# Tuning a nanobody against a Desulfurococcaceae nucleotidyltransferase domain

The target is a nucleotidyltransferase domain-containing protein from Desulfurococcaceae, and the binder is a 118-residue nanobody.

Target sequence: MRSQRLFEIRREVVEILKKLAREINATIYLFGSYARGDHTLESDVDVVIACKCFEGMEYTDRVEFVRVRLPHDIGFDIIALTPRELSIKIQKAFFRDISRYWIEIRPQQ

Starting nanobody: EVQLVESGGGLVQPGGSLRLSCAASGYTFSNLDMGWYRQAPGKGREFVAAIFFTGITYYADSVKGRFTISRDNSKNTVYLQMNSLRAEDTAVYYCAALGLSDDGRDYWGQGTQVTVSS

Predicted complex (target, then binder):
């Protein structure tokens, strides 16, 4: 049986992502163990962040831009794309697989 | 929007059992994470159990081994089987649709009273 602590940490992560989505006007897609709900305390939070704000940024700058807006005590595994880049990459096998069950968090939430 | 209707509450003796049901409508049920919370008089609402759209379940420590959450997606219904009931389980039990839906909001039912008394 999974603990209340694991349930609450997942709820906290979702609220962090909702706040980030609003702050930078992004759509965030949660995938992996946190999306499925079978995460552990050692699991990283897997996210795709689709934001126009990344236009003109090098990839490492995009990741840093996001990381400074997230708490340091939770491990995030970030894929930072513009909406256009995501629309192209969604056709690739990896993205097709994770998008089947990912959870979409829009900035209006 | 999601609409939730609980049923199955009642009066039961300690050691008895009840099964709560929660019928959901107004959204694609198979995509919803569902939960049960409870509130005793004069206390805050507390987590009881959750079942994710994937079927993964979570329980409060106080109910582990006694309560079982389950879902039937064909009936748009989530259940809470409560066994070995104790006086401290007395509360209004609320069904919740937990906010990973399109609008991100939690949705709550009206509640159903469970009373465990000799």
């Amino acid at each position: 049986m999974r603990s209340q602590r694991l349930f609450e940490i997942r709820r906290e992560v979702v609220e962090i992502l909702k706040k980030l989505a609003r702050e930078i006007n992004a759509t965030i897609y949660l995938f992996g163990s946190y999306a499925r709900g079978d995460h552990t305390l050692e699991s990283d939070v897997d996210v795709v962040i689709a934001c126009k704000c990344f236009e003109g940024m090098e990839y490492t700058d995009r990741v840093e831009f996001v990381r400074v807006r997230l708490p340091h005590d939770i491990g995030f595994d970030i894929i930072a794309l513009t909406p256009r880049e995501l629309s192209i990459k969604i056709q690739k096998a990896f993205f097709r697989d994770i998008s089947r069950y990912w959870i979409e968090i829009r900035p209006q939430q | 929007e999601v609409q939730l209707v609980e049923s199955g509450g009642g009066l039961v003796q300690p050691g008895g059992s009840l099964r709560l049901s929660c019928a959901a409508s107004g959204y694609t049920f198979s995509n919803l994470d569902m939960g049960w919370y409870r509130q005793a008089p004069g206390k805050g609402r507390e987590f009881v159990a959750a079942i994710f759209f994937t079927g993964i379940t979570y329980y409060a420590d106080s109910v582990k081994g006694r309560f079982t959450i389950s879902r039937d997606n064909s009936k748009n219904t989530v259940y809470l089987q409560m066994n070995s009931l104790r006086a401290e389980d007395t509360a209004v039990y609320y069904c919740a649709a937990l906010g990973l839906s399109d609008d991100g909001r939690d949705y709550w039912g009206q509640g159903t009273q469970v009373t465990v008394s000799s």

Every structure and binding outcome here is computed, not measured. Positions are numbered sequentially along each chain, without an antibody numbering scheme.

The starting design sits against the target's N-terminal helix. Nanobody residues F47, A50, F52, Y58 and L98 gather around target F7, while nanobody D33 and D106 form salt bridges with target R10 and R11. CDR2 also meets the target's first few residues and its R36 to D38 stretch, and CDR3 reaches target V14, K18 and I103.

Each variant is compared with the parent sequence, the best design so far. Replacements are always in the nanobody.

## 1. Positions 33 and 100

Versus the parent sequence, D to Y at position 33 with L to D at position 100 is predicted to bind far worse. No reliable pose emerges. The pair removes the charge that meets target R10 and puts a carboxylate where leucine touched the target's hydrophobic V14 and I103. Either could be costly.

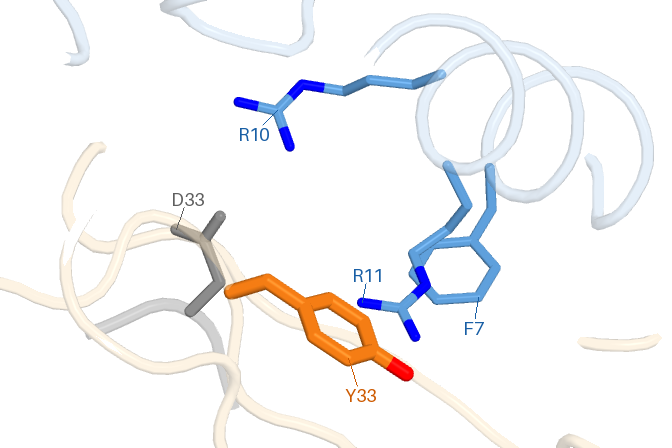
D to Y at position 33, overlaid on the parent's pose near target F7, R10 and R11, with the old side chain gray, the new one orange and target residues blue. Only one of the repeated predictions is pictured each time, with dashes for its possible hydrogen bonds; some don't hold up in repeat predictions, and the text doesn't count them.

## 2. Position 101

All told, the variant with S to T at position 101 is expected to bind more strongly. Neither CDR3 residue holds a steady target contact, but nearby L98 now packs against target R11. The branched threonine may help shape the loop. T101 is carried forward.

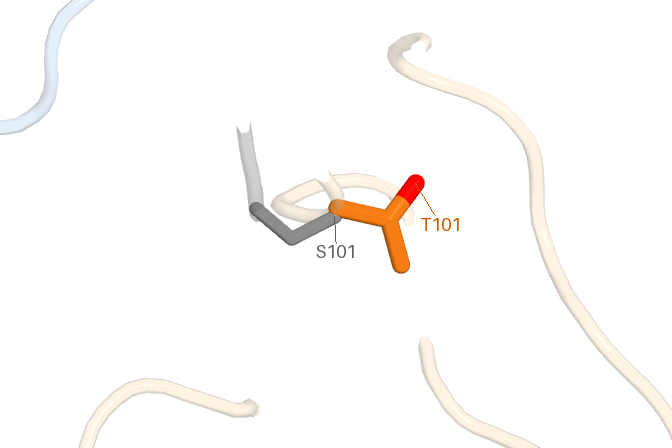
S to T at position 101, with no target residue close enough to draw.

## 3. Positions 31 and 100

The variant with N to R at position 31 and L to T at position 100 shows reduced predicted binding. In CDR1, R31 hydrogen-bonds to the backbone of target W102, where asparagine had no lasting contact. T100 still touches target I103, though with less hydrophobic surface. This comparison cannot separate their effects.

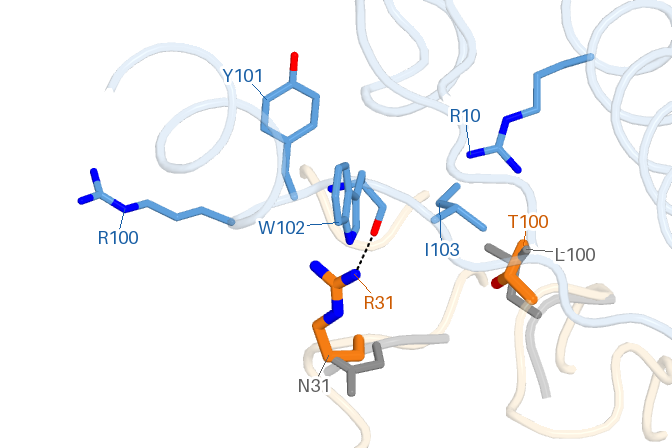
N to R at position 31 and L to T at position 100, near target R10, W102 and I103.

## 4. Position 58

Against the parent sequence, Y to I at position 58 is modelled to bind worse. Isoleucine keeps the CDR2 packing against target R2, L6 and F7, but has no hydroxyl to bond with the backbone of target G37. Neighboring Y59 also loses its hold on target M1 and R2. Hydrophobic packing alone seems insufficient here.

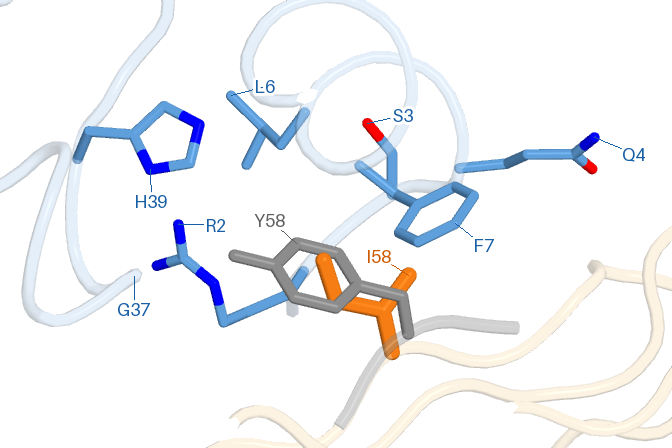
Y to I at position 58, among target R2, L6, F7 and G37.

## 5. Positions 58 and 103

Overall, the variant with Y to D at position 58 and D to N at position 103 is predicted to bind far more weakly. It has no dependable pose. Nanobody D103 had no steady contact, so suspicion falls on placing a charge beside target L6 and F7, though neither replacement is isolated.

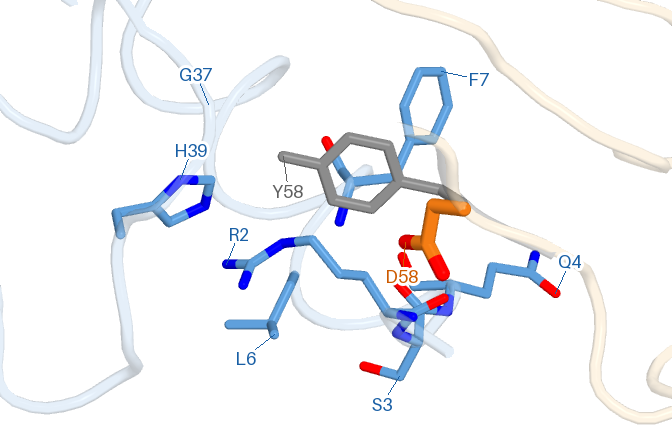
Y to D at position 58, overlaid on the parent's pose near target L6, F7 and G37.

## 6. Position 99

The variant with G to P at position 99 shows reduced computed binding. The backbone hydrogen bonds from nanobody G99 and G104 to target K18 disappear, as does F53's contact with target I103. Proline's rigid ring probably bends CDR3 away from the shape that receives the lysine.

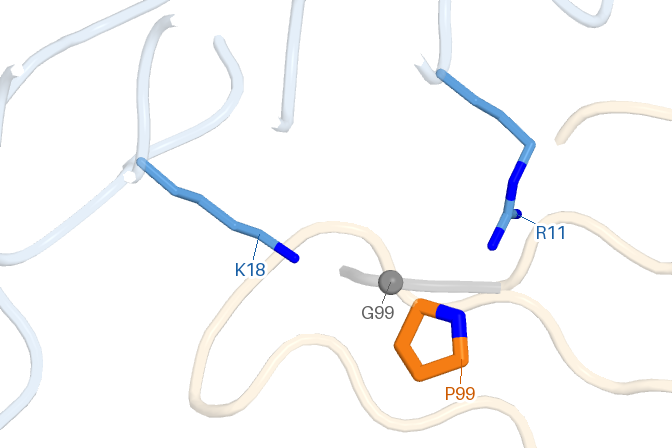
G to P at position 99, near target R11 and K18.

## 7. Position 104

Compared with the parent sequence, G to S at position 104 is expected to bind far worse. The glycine backbone bonded to target K18, whereas the serine variant yields no trustworthy pose. A side chain may disturb this part of CDR3 without offering enough in return.

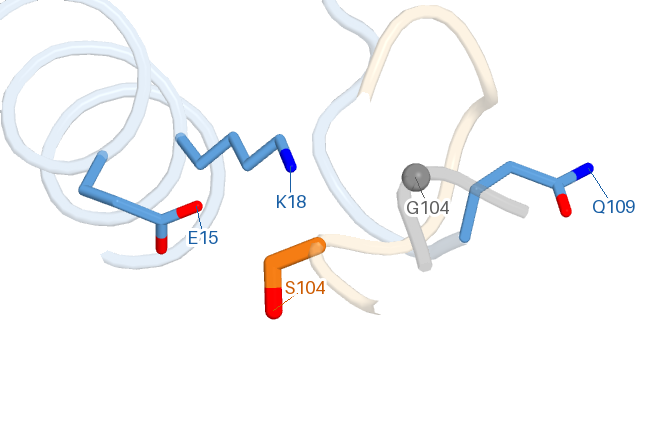
G to S at position 104, overlaid on the parent's pose near target E15 and K18.

## 8. Position 53

All told, the variant with F to Y at position 53 is predicted to bind about the same. The CDR2 ring still rests on target I103, and its new hydroxyl bonds to the backbone of target Y101. That bond may only repay the cost of taking the hydroxyl out of water. F53 stays.

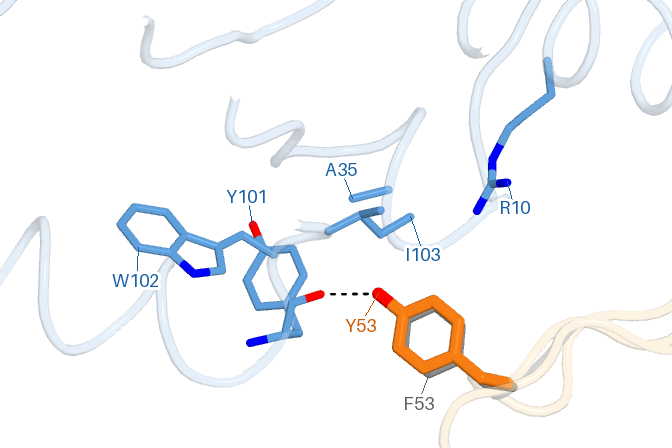
F to Y at position 53, beside target Y101 and I103.

## 9. Positions 31 and 56

The variant with N to R at position 31 and I to V at position 56 shows greatly improved predicted binding. Arginine again reaches the backbone of target W102, which asparagine does not. In CDR2, the smaller valine keeps the contact with target G37 and trades D38 for R2. The credit cannot be divided, and both replacements are carried forward.

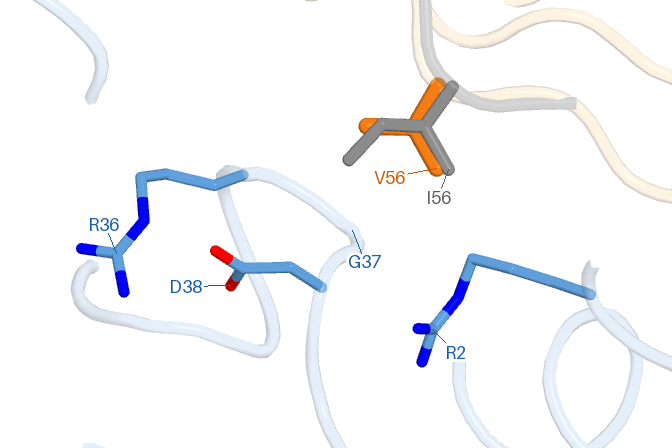
I to V at position 56, near target R2, G37 and D38.

## 10. Position 100

Versus the parent sequence, L to T at position 100 is modelled to bind far worse. Both residues touch target I103, so the contacts alone do not explain it. The shorter, more polar threonine probably covers that hydrophobic side chain poorly, which may also account for variant 3.

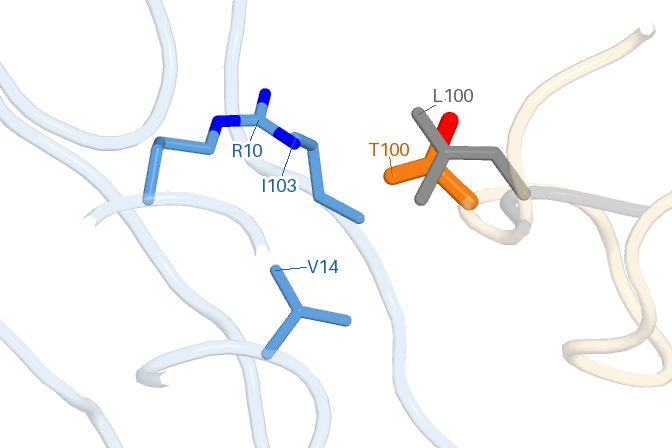
L to T at position 100, near target R10, V14 and I103.

## 11. Position 99

On the current parent, the variant with G to P at position 99 is expected to bind far more weakly. Nanobody positions 99 and 104 again release target K18, and L98 leaves target R11. New contacts from nanobody Y58, L100 and T101, to target R2, V14 and I103 respectively, apparently cannot compensate.

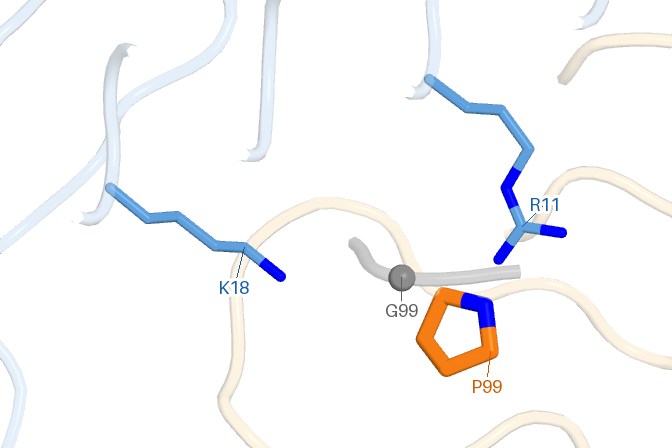
G to P at position 99, beside target R11 and K18.

## 12. Position 31

The variant with R to M at position 31 shows sharply reduced predicted binding. No convincing pose is found. Methionine is long and flexible like arginine, but its side chain cannot donate a hydrogen bond to the backbone of target W102. This suggests that arginine's polar tip matters.

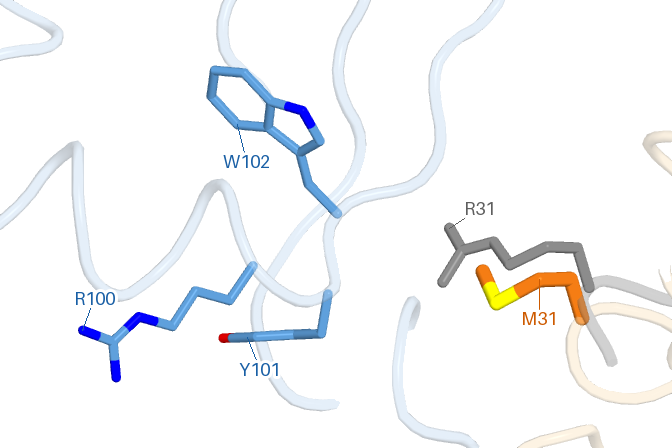
R to M at position 31, near target R100, Y101 and W102.

## 13. Positions 58 and 59

Against the parent sequence, Y to L at position 58 with Y to R at position 59 is computed to bind far worse. The pose becomes uncertain. Leucine cannot make tyrosine's hydrogen bond to target G37, and arginine brings positive charge near target M1 and R2. Either or both may be responsible.

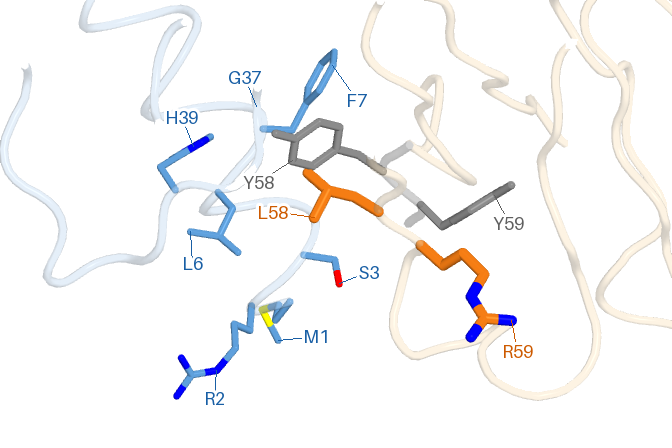
Y to L at position 58 and Y to R at position 59, near target M1, R2, F7 and G37.

## 14. Position 52

Overall, the variant with F to V at position 52 is predicted to bind more strongly. Valine keeps the packing against target R10 but gives up F7 and G37. Nanobody V56 loses target R2, while Y58 gains target S3. The contacts offer no clear explanation, though a smaller residue may let CDR2 settle more comfortably. V52 is carried forward.

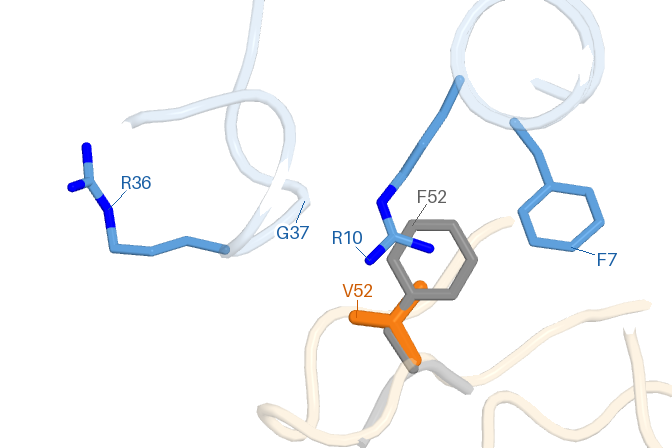
F to V at position 52, near target F7, R10 and G37.

## 15. Position 59

The variant with Y to Q at position 59 shows essentially unchanged predicted binding. Glutamine preserves the packing on target M1 and the backbone-to-backbone bonds with target R2 and Q4, which need no aromatic ring. Nearby, nanobody V56 and T57 pick up target R2, while Y58 loses S3 and K64 loses M1. Y59 stays.

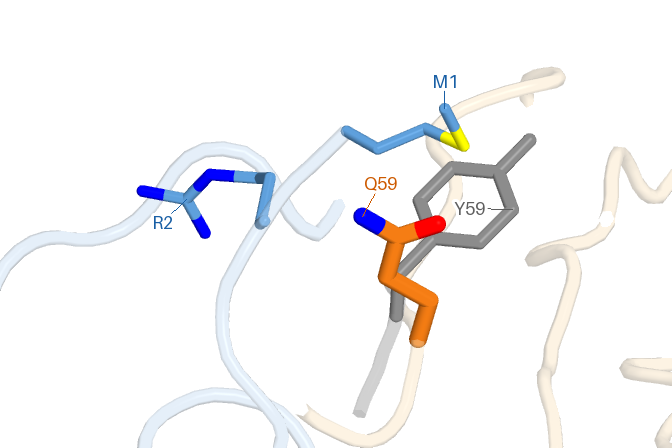
Y to Q at position 59, beside target M1 and R2.

## 16. Positions 58 and 106

Versus the parent sequence, Y to D at position 58 with D to E at position 106 is expected to bind far worse. E106 maintains the salt bridge with target R11. D58, however, keeps only target F7 from tyrosine's broad footprint, and nanobody Y59 and K64 lose contacts at the target's N-terminus. New bonds from nanobody Y37 to target E8 and R11 do not rescue it. Position 58 is the likelier cause.

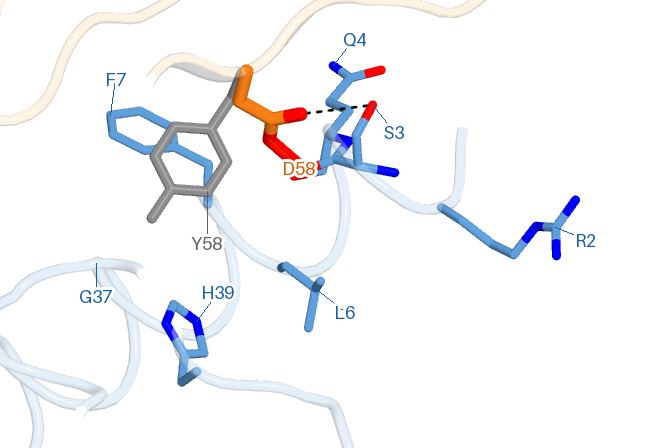
Y to D at position 58, among target R2, L6, F7, G37 and H39.

## 17. Position 104

All told, the variant with G to D at position 104 is modelled to bind about the same. Aspartate packs against target K18 and forms a salt bridge with it, replacing the backbone bonds from nanobody positions 99 and 104. It also sits near the like-charged target E15. The salt bridge, unavailable to serine, may just offset these costs. G104 stays.

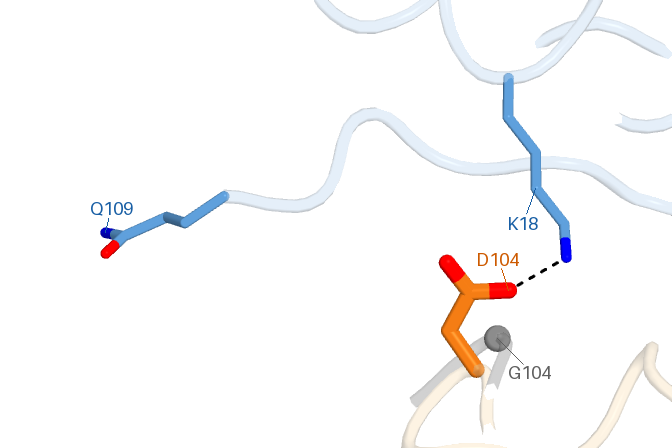
G to D at position 104, near target K18 and Q109.

## 18. Positions 31 and 58

The variant with R to N at position 31 and Y to W at position 58 shows greatly reduced predicted binding. Asparagine loses the bond to target W102. Tryptophan packs broadly and reaches target R10, but gives up S3, H39 and the hydrogen bond to G37. Nanobody L100 gains target V14. Both lost hydrogen bonds could contribute.

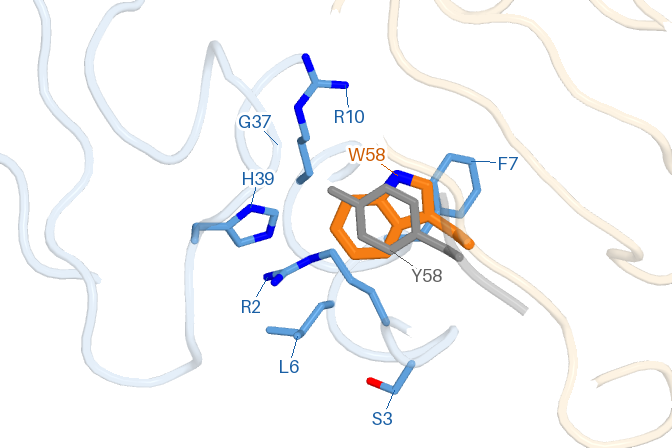
Y to W at position 58, among target L6, F7, R10 and G37.

## The best design

Variant 14 is the best overall, carrying N to R at position 31, F to V at 52, I to V at 56 and S to T at 101. It has a confidently modelled interface and is predicted to bind far better than the starting design.

Final sequence: EVQLVESGGGLVQPGGSLRLSCAASGYTFSRLDMGWYRQAPGKGREFVAAIVFTGVTYYADSVKGRFTISRDNSKNTVYLQMNSLRAEDTAVYYCAALGLTDDGRDYWGQGTQVTVSS

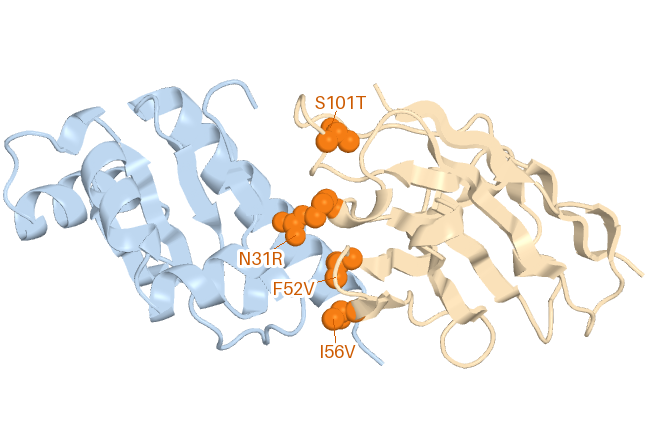
The final complex, with the target pale blue, the nanobody pale orange and side chains that differ from the start as orange spheres.

## What this target wants

The predictions favor a hydrophobic cluster around target F7, supplied by nanobody F47, A50, Y58 and L98. Tyrosine suits position 58, where it both packs and bonds to the backbone of target G37. At the edges, they favor arginine at 31 to reach target W102, leucine at 100 to cover target I103, and glycine at 99 to keep CDR3 on target K18.

Acidic residues at 33 and 106 pair with target R10 and R11, though neither is tested alone. Valine is preferred to phenylalanine at 52 and threonine to serine at 101, while valine at 56 is supported only alongside R31. Tyrosine at 53, glutamine at 59 and aspartate at 104 are tolerated.

The predictions argue against proline at 99, serine at 104, threonine at 100, methionine at 31 and replacing the tyrosine at 58.